# Interface changes in a minibinder against a bacterial DUF1971 protein

The target was a bacterial DUF1971 domain-containing protein.

Target sequence: MKSLPNNVSPYKRTPTFTENTIPKGLLAEHRTKEGTWGLVVVESGSLIYTITEPGFEEAVTLSPEQRGVVMPGQRHHVRASGAVQFYVEFYK

Starting binder sequence: SYADDLVRWMPEELKPGERAALRRLARRTRDDRRLYAIADRIAGGDDAKREWLRASLMVFLEFYPQ

This is the structural model for those sequences.
């Protein structure tokens, strides 16, 4: 999983989601627009963050100790692993 | 389409009539402020509903490929 670049700054964050309120688009494979990075911050529980981009496939368990980085344009999806609380911070 | 994708990203708790209203506006505009205003109207003063609608819309608007 890549780290956030040094030249991006946070500009917005979501409210906290739970396993019952995750937007459906995040549960299906998708990619994000160019130029926008995301930081997935888990407050409690865990998420499975799966990168499905060909040649870069990886599954990472996110937790309060392991944030996730959403790279612009990289195909991925998330899945709750039971009860979870998390939010997304947007960087550009 | 953009409107269909936007509605697909909303949580299942959004009722069919509310989905239809949101889809109709999203066919006519991609203006973030107008879309958030419709989400607020749908919530009708229910703070929890407004929060999850705005959160879902925010993720879509910030991430959806152009």

All structures and binding outcomes here were computed, with no affinity measurements behind them.

## The binder's C-terminal loop and helix 4

Step 1 made three changes to the starting binder: p.Trp9Phe in helix 1, and p.Phe63Leu and p.Tyr64Lys in the C-terminal loop. Trp9 had rested against target Gly25 and His30. Phe63 had sat among target Thr32, Thr36, Val70, Val88 and Phe90, with a backbone hydrogen bond to target Lys33, which Tyr64 only grazed. Together the changes were predicted to boost binding greatly, and this design became the template, the running best on which further changes were made.

Phe9 now lay against target Pro23, Gly25 and Leu26 and formed backbone hydrogen bonds with Lys24 and Gly25. Leu63 contacted target His30 and Thr32. Lys64 lay along target Arg31 and bonded to it backbone to backbone, despite their like charges. Binder Met58 lost contact with target Phe90, as did binder Pro65 with Arg31. Smaller side chains at positions 9 and 63 may have let the backbones pair more favorably, although no single change could be credited.

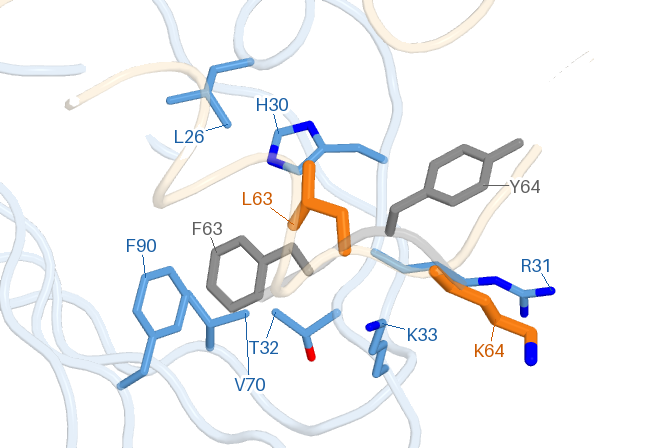
The changes p.Phe63Leu and p.Tyr64Lys, with old side chains in gray, new ones in orange, and target residues including His30, Arg31, Thr32 and Phe90 in blue. These views use one predicted model apiece and draw its polar contacts as dashes; the description keeps to bonds found in a majority of the models.

Step 2 introduced p.Met58Leu in helix 4, where the methionine had lain across target Lys12, Thr14 and Pro15. The change was predicted to diminish binding and was not kept. Leu58 still met target Lys12 and Thr14 but exchanged Pro15 for Arg13. Elsewhere, binder Glu62 gained a salt bridge to target Lys33, and Phe9 lost target Leu26. The flexible, unbranched methionine probably followed this strand surface better than a branched side chain could.

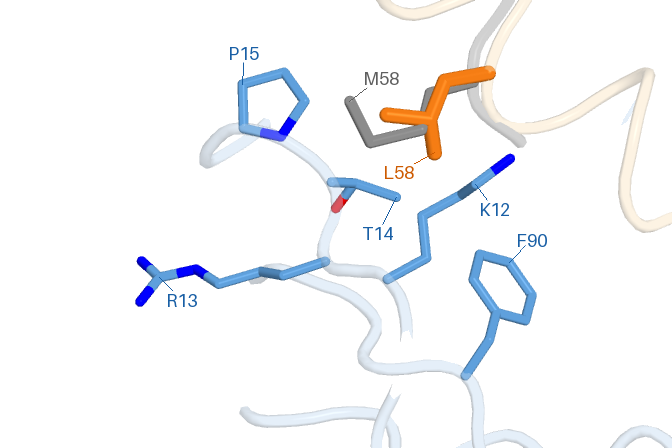
The p.Met58Leu change beside target Lys12, Arg13, Thr14, Pro15 and Phe90.

Step 3 combined p.Glu51Arg with two reversions, p.Leu63Phe and p.Lys64Tyr. Glu51 had contacted target Pro15, Leu63 had met His30 and Thr32, and Lys64 had paired with Arg31. The prediction was for sharply diminished binding, so the template stood. Arg51 found no stable partner. Phe63 spread over target Leu26, His30, Arg31, Thr32 and Phe90, while Tyr64 lacked the backbone bond to Arg31. One possible reading was that an aromatic ring at position 63 gained contacts at the expense of the loop's backbone pairing.

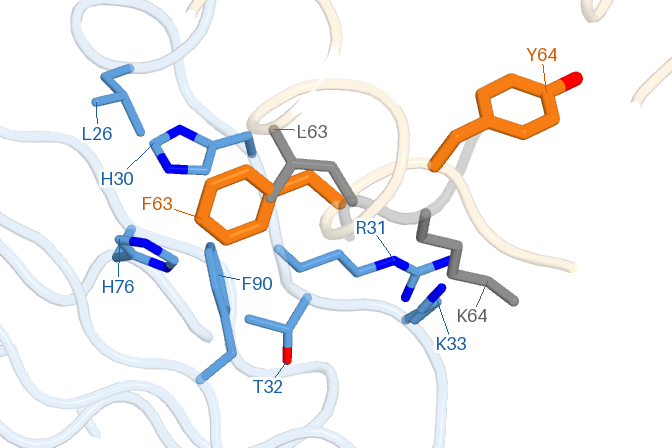
The p.Leu63Phe and p.Lys64Tyr changes among target residues including Leu26, His30, Arg31, Thr32 and Phe90.

## Helices 1 and 4 across the target surface

In step 4, the changes were p.Glu13Gly, p.Glu62Leu and p.Lys64Gln. Glu13 had only brushed target Asn20, and Lys64 had paired with target Arg31. Glu62 had nestled against target Tyr11, Lys12 and Phe90, making a hydrogen bond to Tyr11, a salt bridge to Lys12 and a backbone bond to Lys33. This set was predicted to diminish binding severely and was discarded. The binder could not be placed reliably on the target, so there were no new contacts from which to assign a cause.

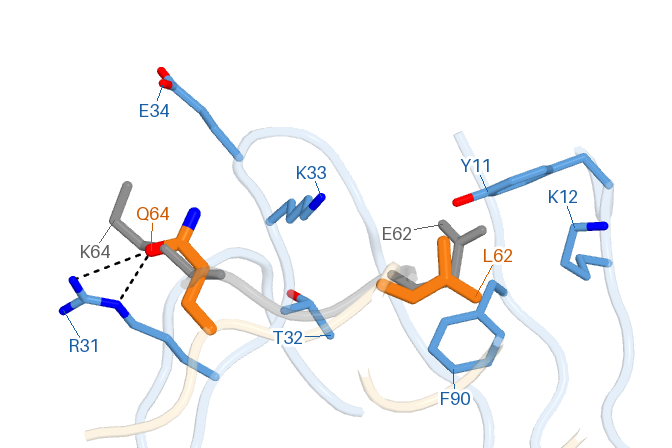
The p.Glu62Leu and p.Lys64Gln changes near target residues including Tyr11, Lys12, Arg31, Lys33 and Phe90.

Step 5 brought together p.Met10Asp, p.Ala55Tyr and p.Met58Thr. Met10 had skimmed target Pro23 and Lys24, Ala55 had fitted against Pro15 and Phe17, and Met58 had covered Lys12, Thr14 and Pro15. Predicted binding was greatly diminished, and the template was retained. No dependable bound arrangement emerged. Tyrosine may have crowded a space suited to alanine, threonine may have lacked methionine's reach, or aspartate may have unsettled helix 1.

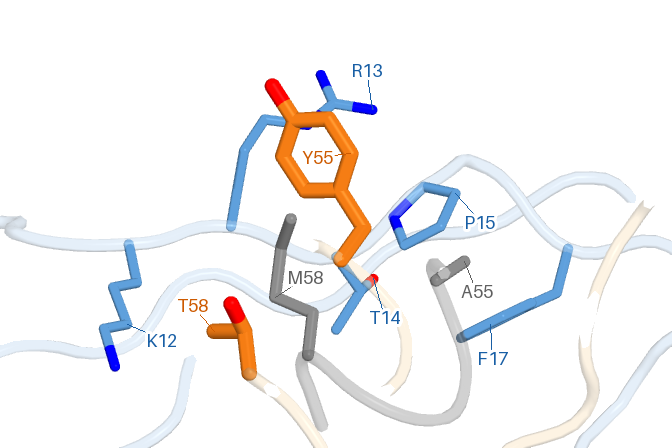
The p.Met58Thr and p.Ala55Tyr changes with target Lys12, Arg13, Thr14, Pro15 and Phe17.

Step 6 tested p.Arg8Gln, p.Phe9His and p.Glu62Val. Arg8 had lightly touched target Lys24 and Gly25, Phe9 had engaged the target's Pro23 to Leu26 stretch, and Glu62 had bonded to target Tyr11, Lys12 and Lys33. Binding was predicted to stay about the same, and the changes were not adopted.

Gln8 remained peripheral, and His9 kept the backbone bonds but lost target Leu26. Binder Arg19 came near the like-charged target Lys24. Val62 retained only the contact with target Phe90 and the backbone bond to Lys33. The glutamate's side-chain bonds therefore appeared dispensable, at least in this combination.

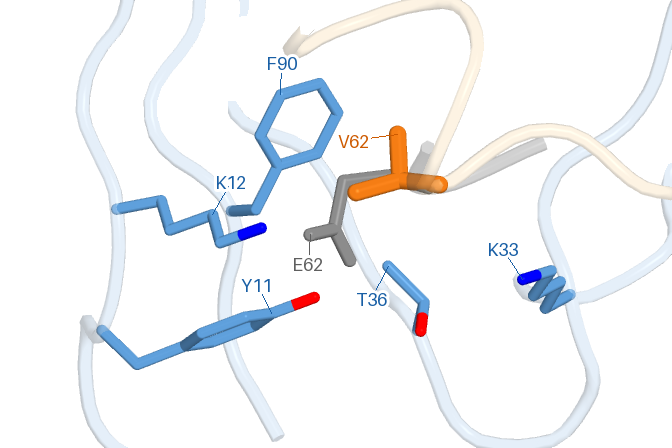
The p.Glu62Val change beside target Tyr11, Lys12, Lys33, Thr36 and Phe90.

Step 7 placed p.Met10Pro in helix 1, where the methionine had made only glancing contact with target Pro23 and Lys24. The substitution was predicted to diminish binding and was set aside. Pro10 had no persistent contact. Binder Phe9 lost target Leu26, Glu12 lost its salt bridge to target Lys24, and Leu61 lost its backbone hydrogen bond to target Lys33. In exchange, binder Trp52 bonded to the backbone of target Thr21, and Glu62 formed a salt bridge with Lys33. Proline lacks the amide hydrogen used in helical bonding, so it may have distorted helix 1 and shifted its neighbors.

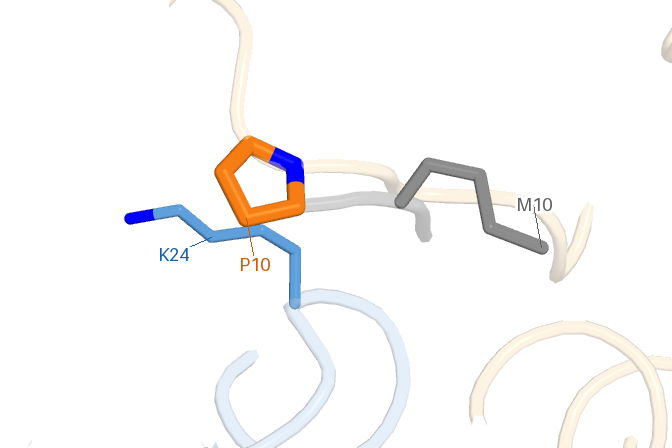
The p.Met10Pro change near target Lys24, with the old binder superimposed on the new pose.

Step 8 comprised p.Phe9Trp, p.Glu13Val and p.Val59Phe. Phe9 had rested on target Pro23, Gly25 and Leu26, Glu13 had grazed Asn20, and Val59 had occupied a hydrophobic patch formed by target Phe17, Leu26 and Phe90. The trio was predicted to diminish binding by a wide margin and was dropped. The modelled complex was too uncertain to interpret. Since positions 9 and 59 both bordered target Leu26, enlarging them together plausibly overfilled that region.

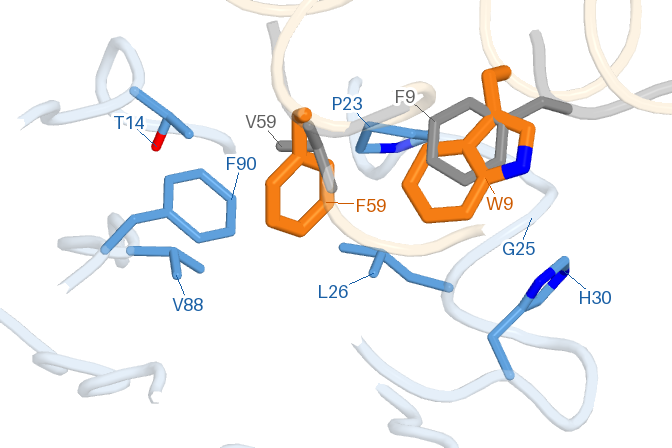
The p.Val59Phe and p.Phe9Trp changes with target residues including Pro23, Gly25, Leu26, His30 and Phe90.

## The end of helix 4 beside target Tyr11 and Phe90

Step 9 made the single change p.Glu62Ala, at the residue that had reached target Tyr11, Lys12, Lys33 and Phe90. Diminished binding was predicted, and the glutamate stayed. Ala62 preserved the backbone bond to target Lys33 and the contact with Phe90 but lost Tyr11 and Lys12. Valine had kept the same contacts in step 6 without a net penalty, so contacts alone did not explain the difference. Valine's extra nonpolar bulk, or the changes accompanying it, may have compensated.

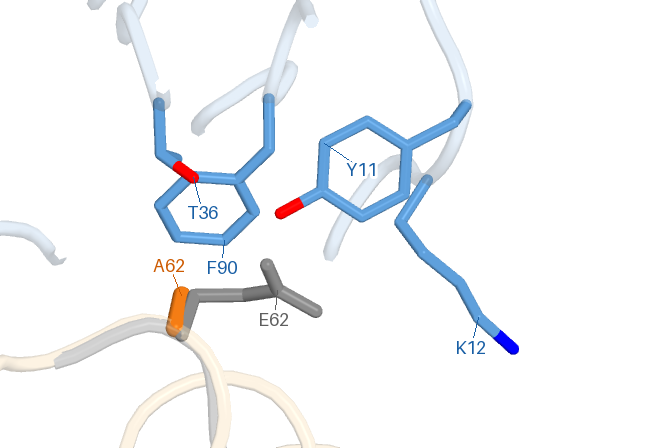
The p.Glu62Ala change facing target Tyr11, Lys12, Thr36 and Phe90.

Step 10 applied p.Glu62Gly to the same glutamate, the partner of target Tyr11 and Lys12. This change was predicted to diminish binding drastically and was rejected. No trustworthy placement of the binder was obtained. Glycine offers no side chain to cover target Phe90 and favors helices poorly, so it probably both removed packing and loosened the end of helix 4.

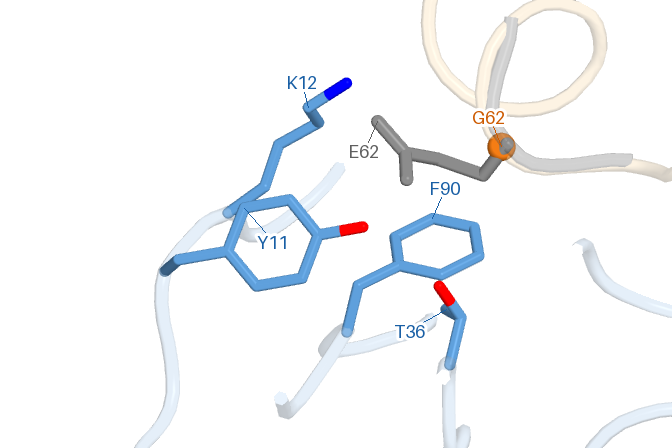
The p.Glu62Gly change with target Tyr11, Lys12, Thr36 and Phe90.

## Helix 1 and the loop along target Pro23 to Lys33

Step 11 examined p.Lys64Tyr alone. The lysine had lain along target Arg31, close to its positive charge and hydrogen bonded to its backbone. Predicted binding was essentially unchanged, and the template kept Lys64. Tyr64 maintained both the packing and the backbone bond while removing the like-charge pairing. This suggested that backbone placement mattered more here than side-chain identity, and that position 64 alone was unlikely to explain steps 1 and 3.

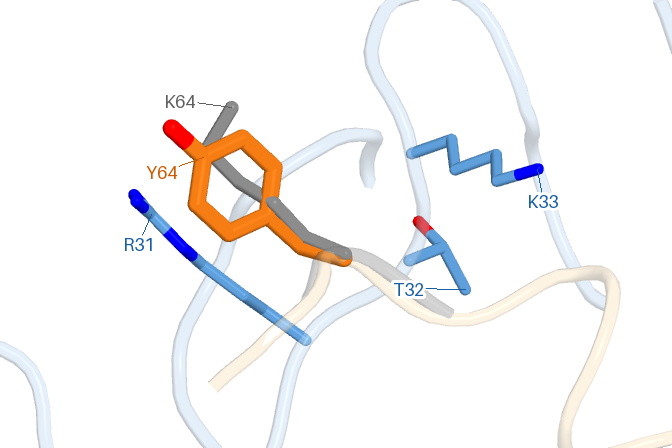
The p.Lys64Tyr change alongside target Arg31, Thr32 and Lys33.

Step 12 joined p.Phe9Leu, p.Glu12Tyr and p.Lys64Gly. Phe9 had engaged target Pro23 to Leu26, Glu12 had formed a salt bridge with target Lys24, and Lys64 had paired with target Arg31. The combination was predicted to leave binding much as it was and was not carried forward.

Leu9 touched target Lys24 and Gly25 without the backbone bonds, Tyr12 had no lasting partner, and even Gly64 kept the backbone bond to Arg31. Binder Val59 traded target Phe17 for Pro23, and Leu63 traded Thr32 for Gly25. Target Lys33 lost its bond to binder Leu61 but gained a salbridge-forming partner in Glu62. The gains may have offset the losses.

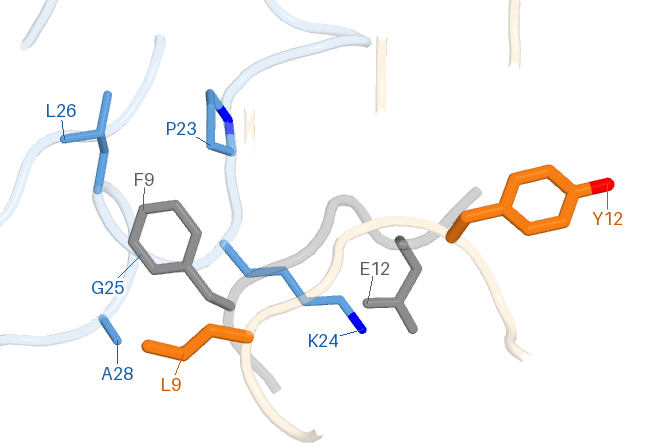
The p.Phe9Leu and p.Glu12Tyr changes near target Pro23, Lys24, Gly25, Leu26 and Ala28.

In step 13, p.Phe9Met replaced the ring that had covered target Pro23, Gly25 and Leu26. No appreciable shift in binding was predicted, so Phe9 remained. Met9 touched only target Gly25. Binder Val59 picked up target Pro23, Glu62 gained the salt bridge to Lys33, and Leu63 lost Thr32. Position 9 apparently did not require an aromatic ring.

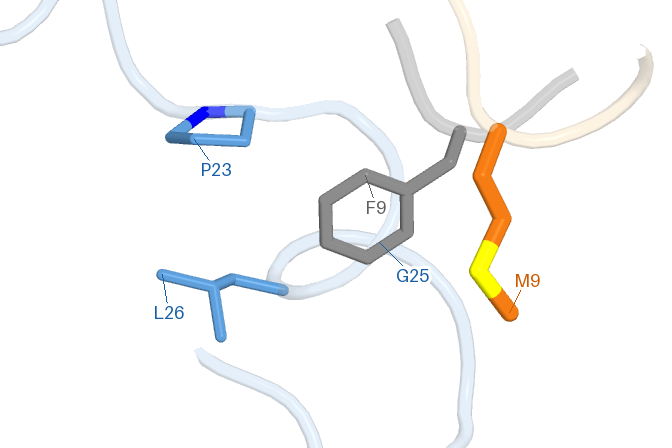
The p.Phe9Met change against target Pro23, Gly25 and Leu26.

Step 14 consisted of p.Phe9Tyr, p.Glu13His and p.Leu63Trp. Phe9 had lain along target Pro23 to Leu26, Glu13 had brushed Asn20, and Leu63 had met His30 and Thr32. These changes were predicted to diminish binding markedly, and none was kept.

Tyr9 contacted only target Gly25, and His13 made no stable contact. Trp63 reached target Leu26, Thr32, Val70, Val88 and Phe90, and Glu62 gained the Lys33 salt bridge, but Lys64 no longer lay along Arg31. As in step 3, a large ring at position 63 touched more of the target in a poorer design, perhaps by displacing the loop, though its effect was not isolated.

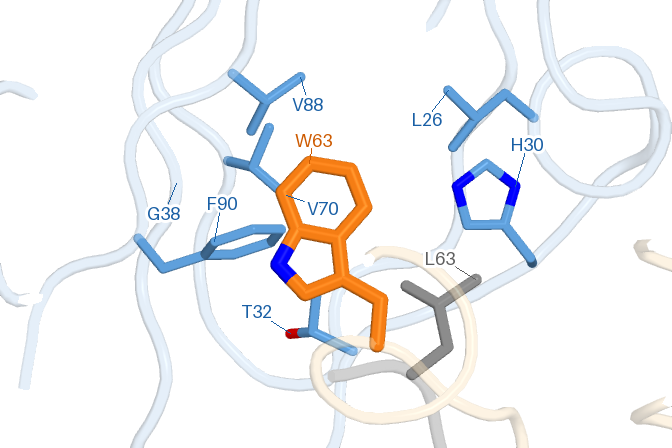
The p.Leu63Trp change among target residues including Leu26, Thr32, Val70, Val88 and Phe90.

## The rim near target Thr21 and Pro23

Step 15 introduced p.Pro11Lys in helix 1, where the proline had leaned on target Pro23. The change was predicted to boost binding, and the design became the new template. Lys11 held no consistent contact with the target, and binder Glu12 lost its salt bridge to target Lys24, so the contacts did not account for the gain. Replacing a rigid proline with a helix-compatible polar residue may have relaxed the local backbone.

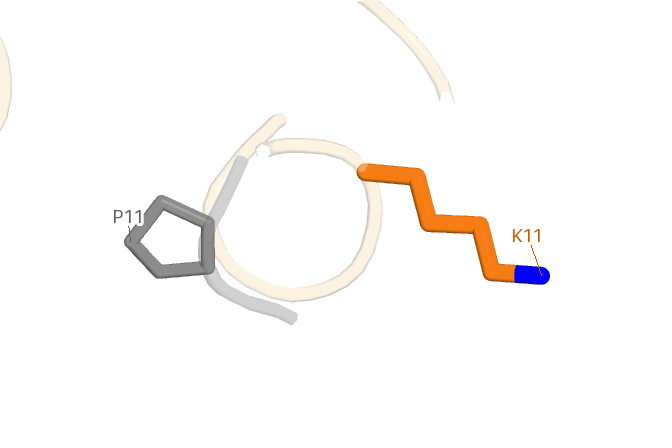
The p.Pro11Lys change, with the old binder superimposed on the new pose and no target residue near enough to draw.

Step 16 added p.Gly17Asp in helix 2, with p.Glu51Arg and p.Trp52Ala in helix 4. In this template, neither Gly17 nor Glu51 had a regular target partner, whereas Trp52 lay against target Thr21 and hydrogen bonded to its backbone. A boost in binding was predicted, and all three changes were kept.

None of the new residues engaged the target consistently. Binder Ser56 also lost target Pro23, and Val59 lost Phe17, leaving the gain unexplained by contacts. An effect on the binder's own helices was possible. The presence of Arg51 here also made it a less likely cause of the decline in step 3.

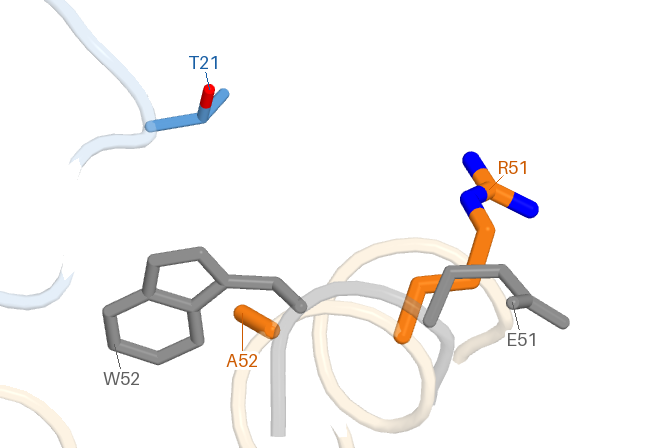
The p.Trp52Ala and p.Glu51Arg changes near target Thr21.

## The complete interface

The design from step 16 was the best overall. Relative to the start, it carried p.Trp9Phe, p.Pro11Lys, p.Gly17Asp, p.Glu51Arg, p.Trp52Ala, p.Phe63Leu and p.Tyr64Lys. Together these were predicted to boost binding greatly, and the interface was modelled with confidence.

Final binder sequence: SYADDLVRFMKEELKPDERAALRRLARRTRDDRRLYAIADRIAGGDDAKRRALRASLMVFLELKPQ

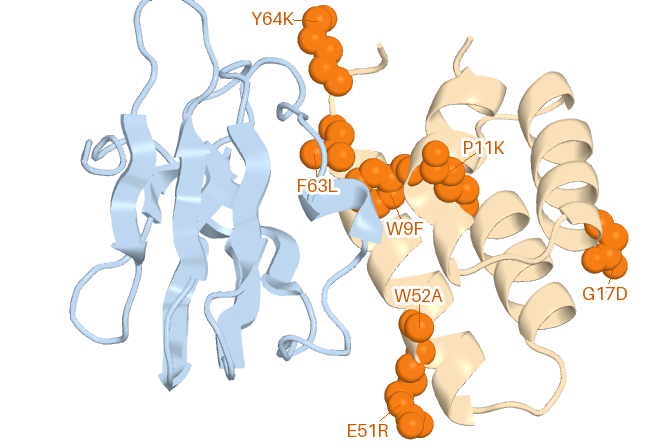
The whole final complex, with the target in pale blue, the binder in pale orange and side chains that differ from the start as orange spheres.

The predictions favored an interface carried by helix 4 and the following loop, supported by position 9. On helix 4, they favored keeping the small Ala55 against target Pro15 and Phe17, the flexible Met58 across Lys12, Thr14 and Pro15, and the compact Val59 on Leu26. Glu62 suited the site formed by target Tyr11, Lys12, Lys33 and Phe90, although valine was tolerated in one combination. In the loop, they favored a medium aliphatic residue, Leu63, beside target His30 and Thr32, and a backbone bond from position 64 to Arg31, which lysine, tyrosine and glycine could all supply. Position 9 accepted phenylalanine or methionine over target Gly25, and histidine or leucine alongside other changes.

Single changes argued against leucine at binder position 58, alanine and especially glycine at 62, and proline at 10 or 11. With less certainty, because they came only in combinations, the predictions disfavored aromatic rings at 55, 59 and 63, tryptophan or tyrosine at 9, threonine at 58 and leucine at 62. Overall, they favored moderately sized side chains and a well-placed loop backbone over added bulk.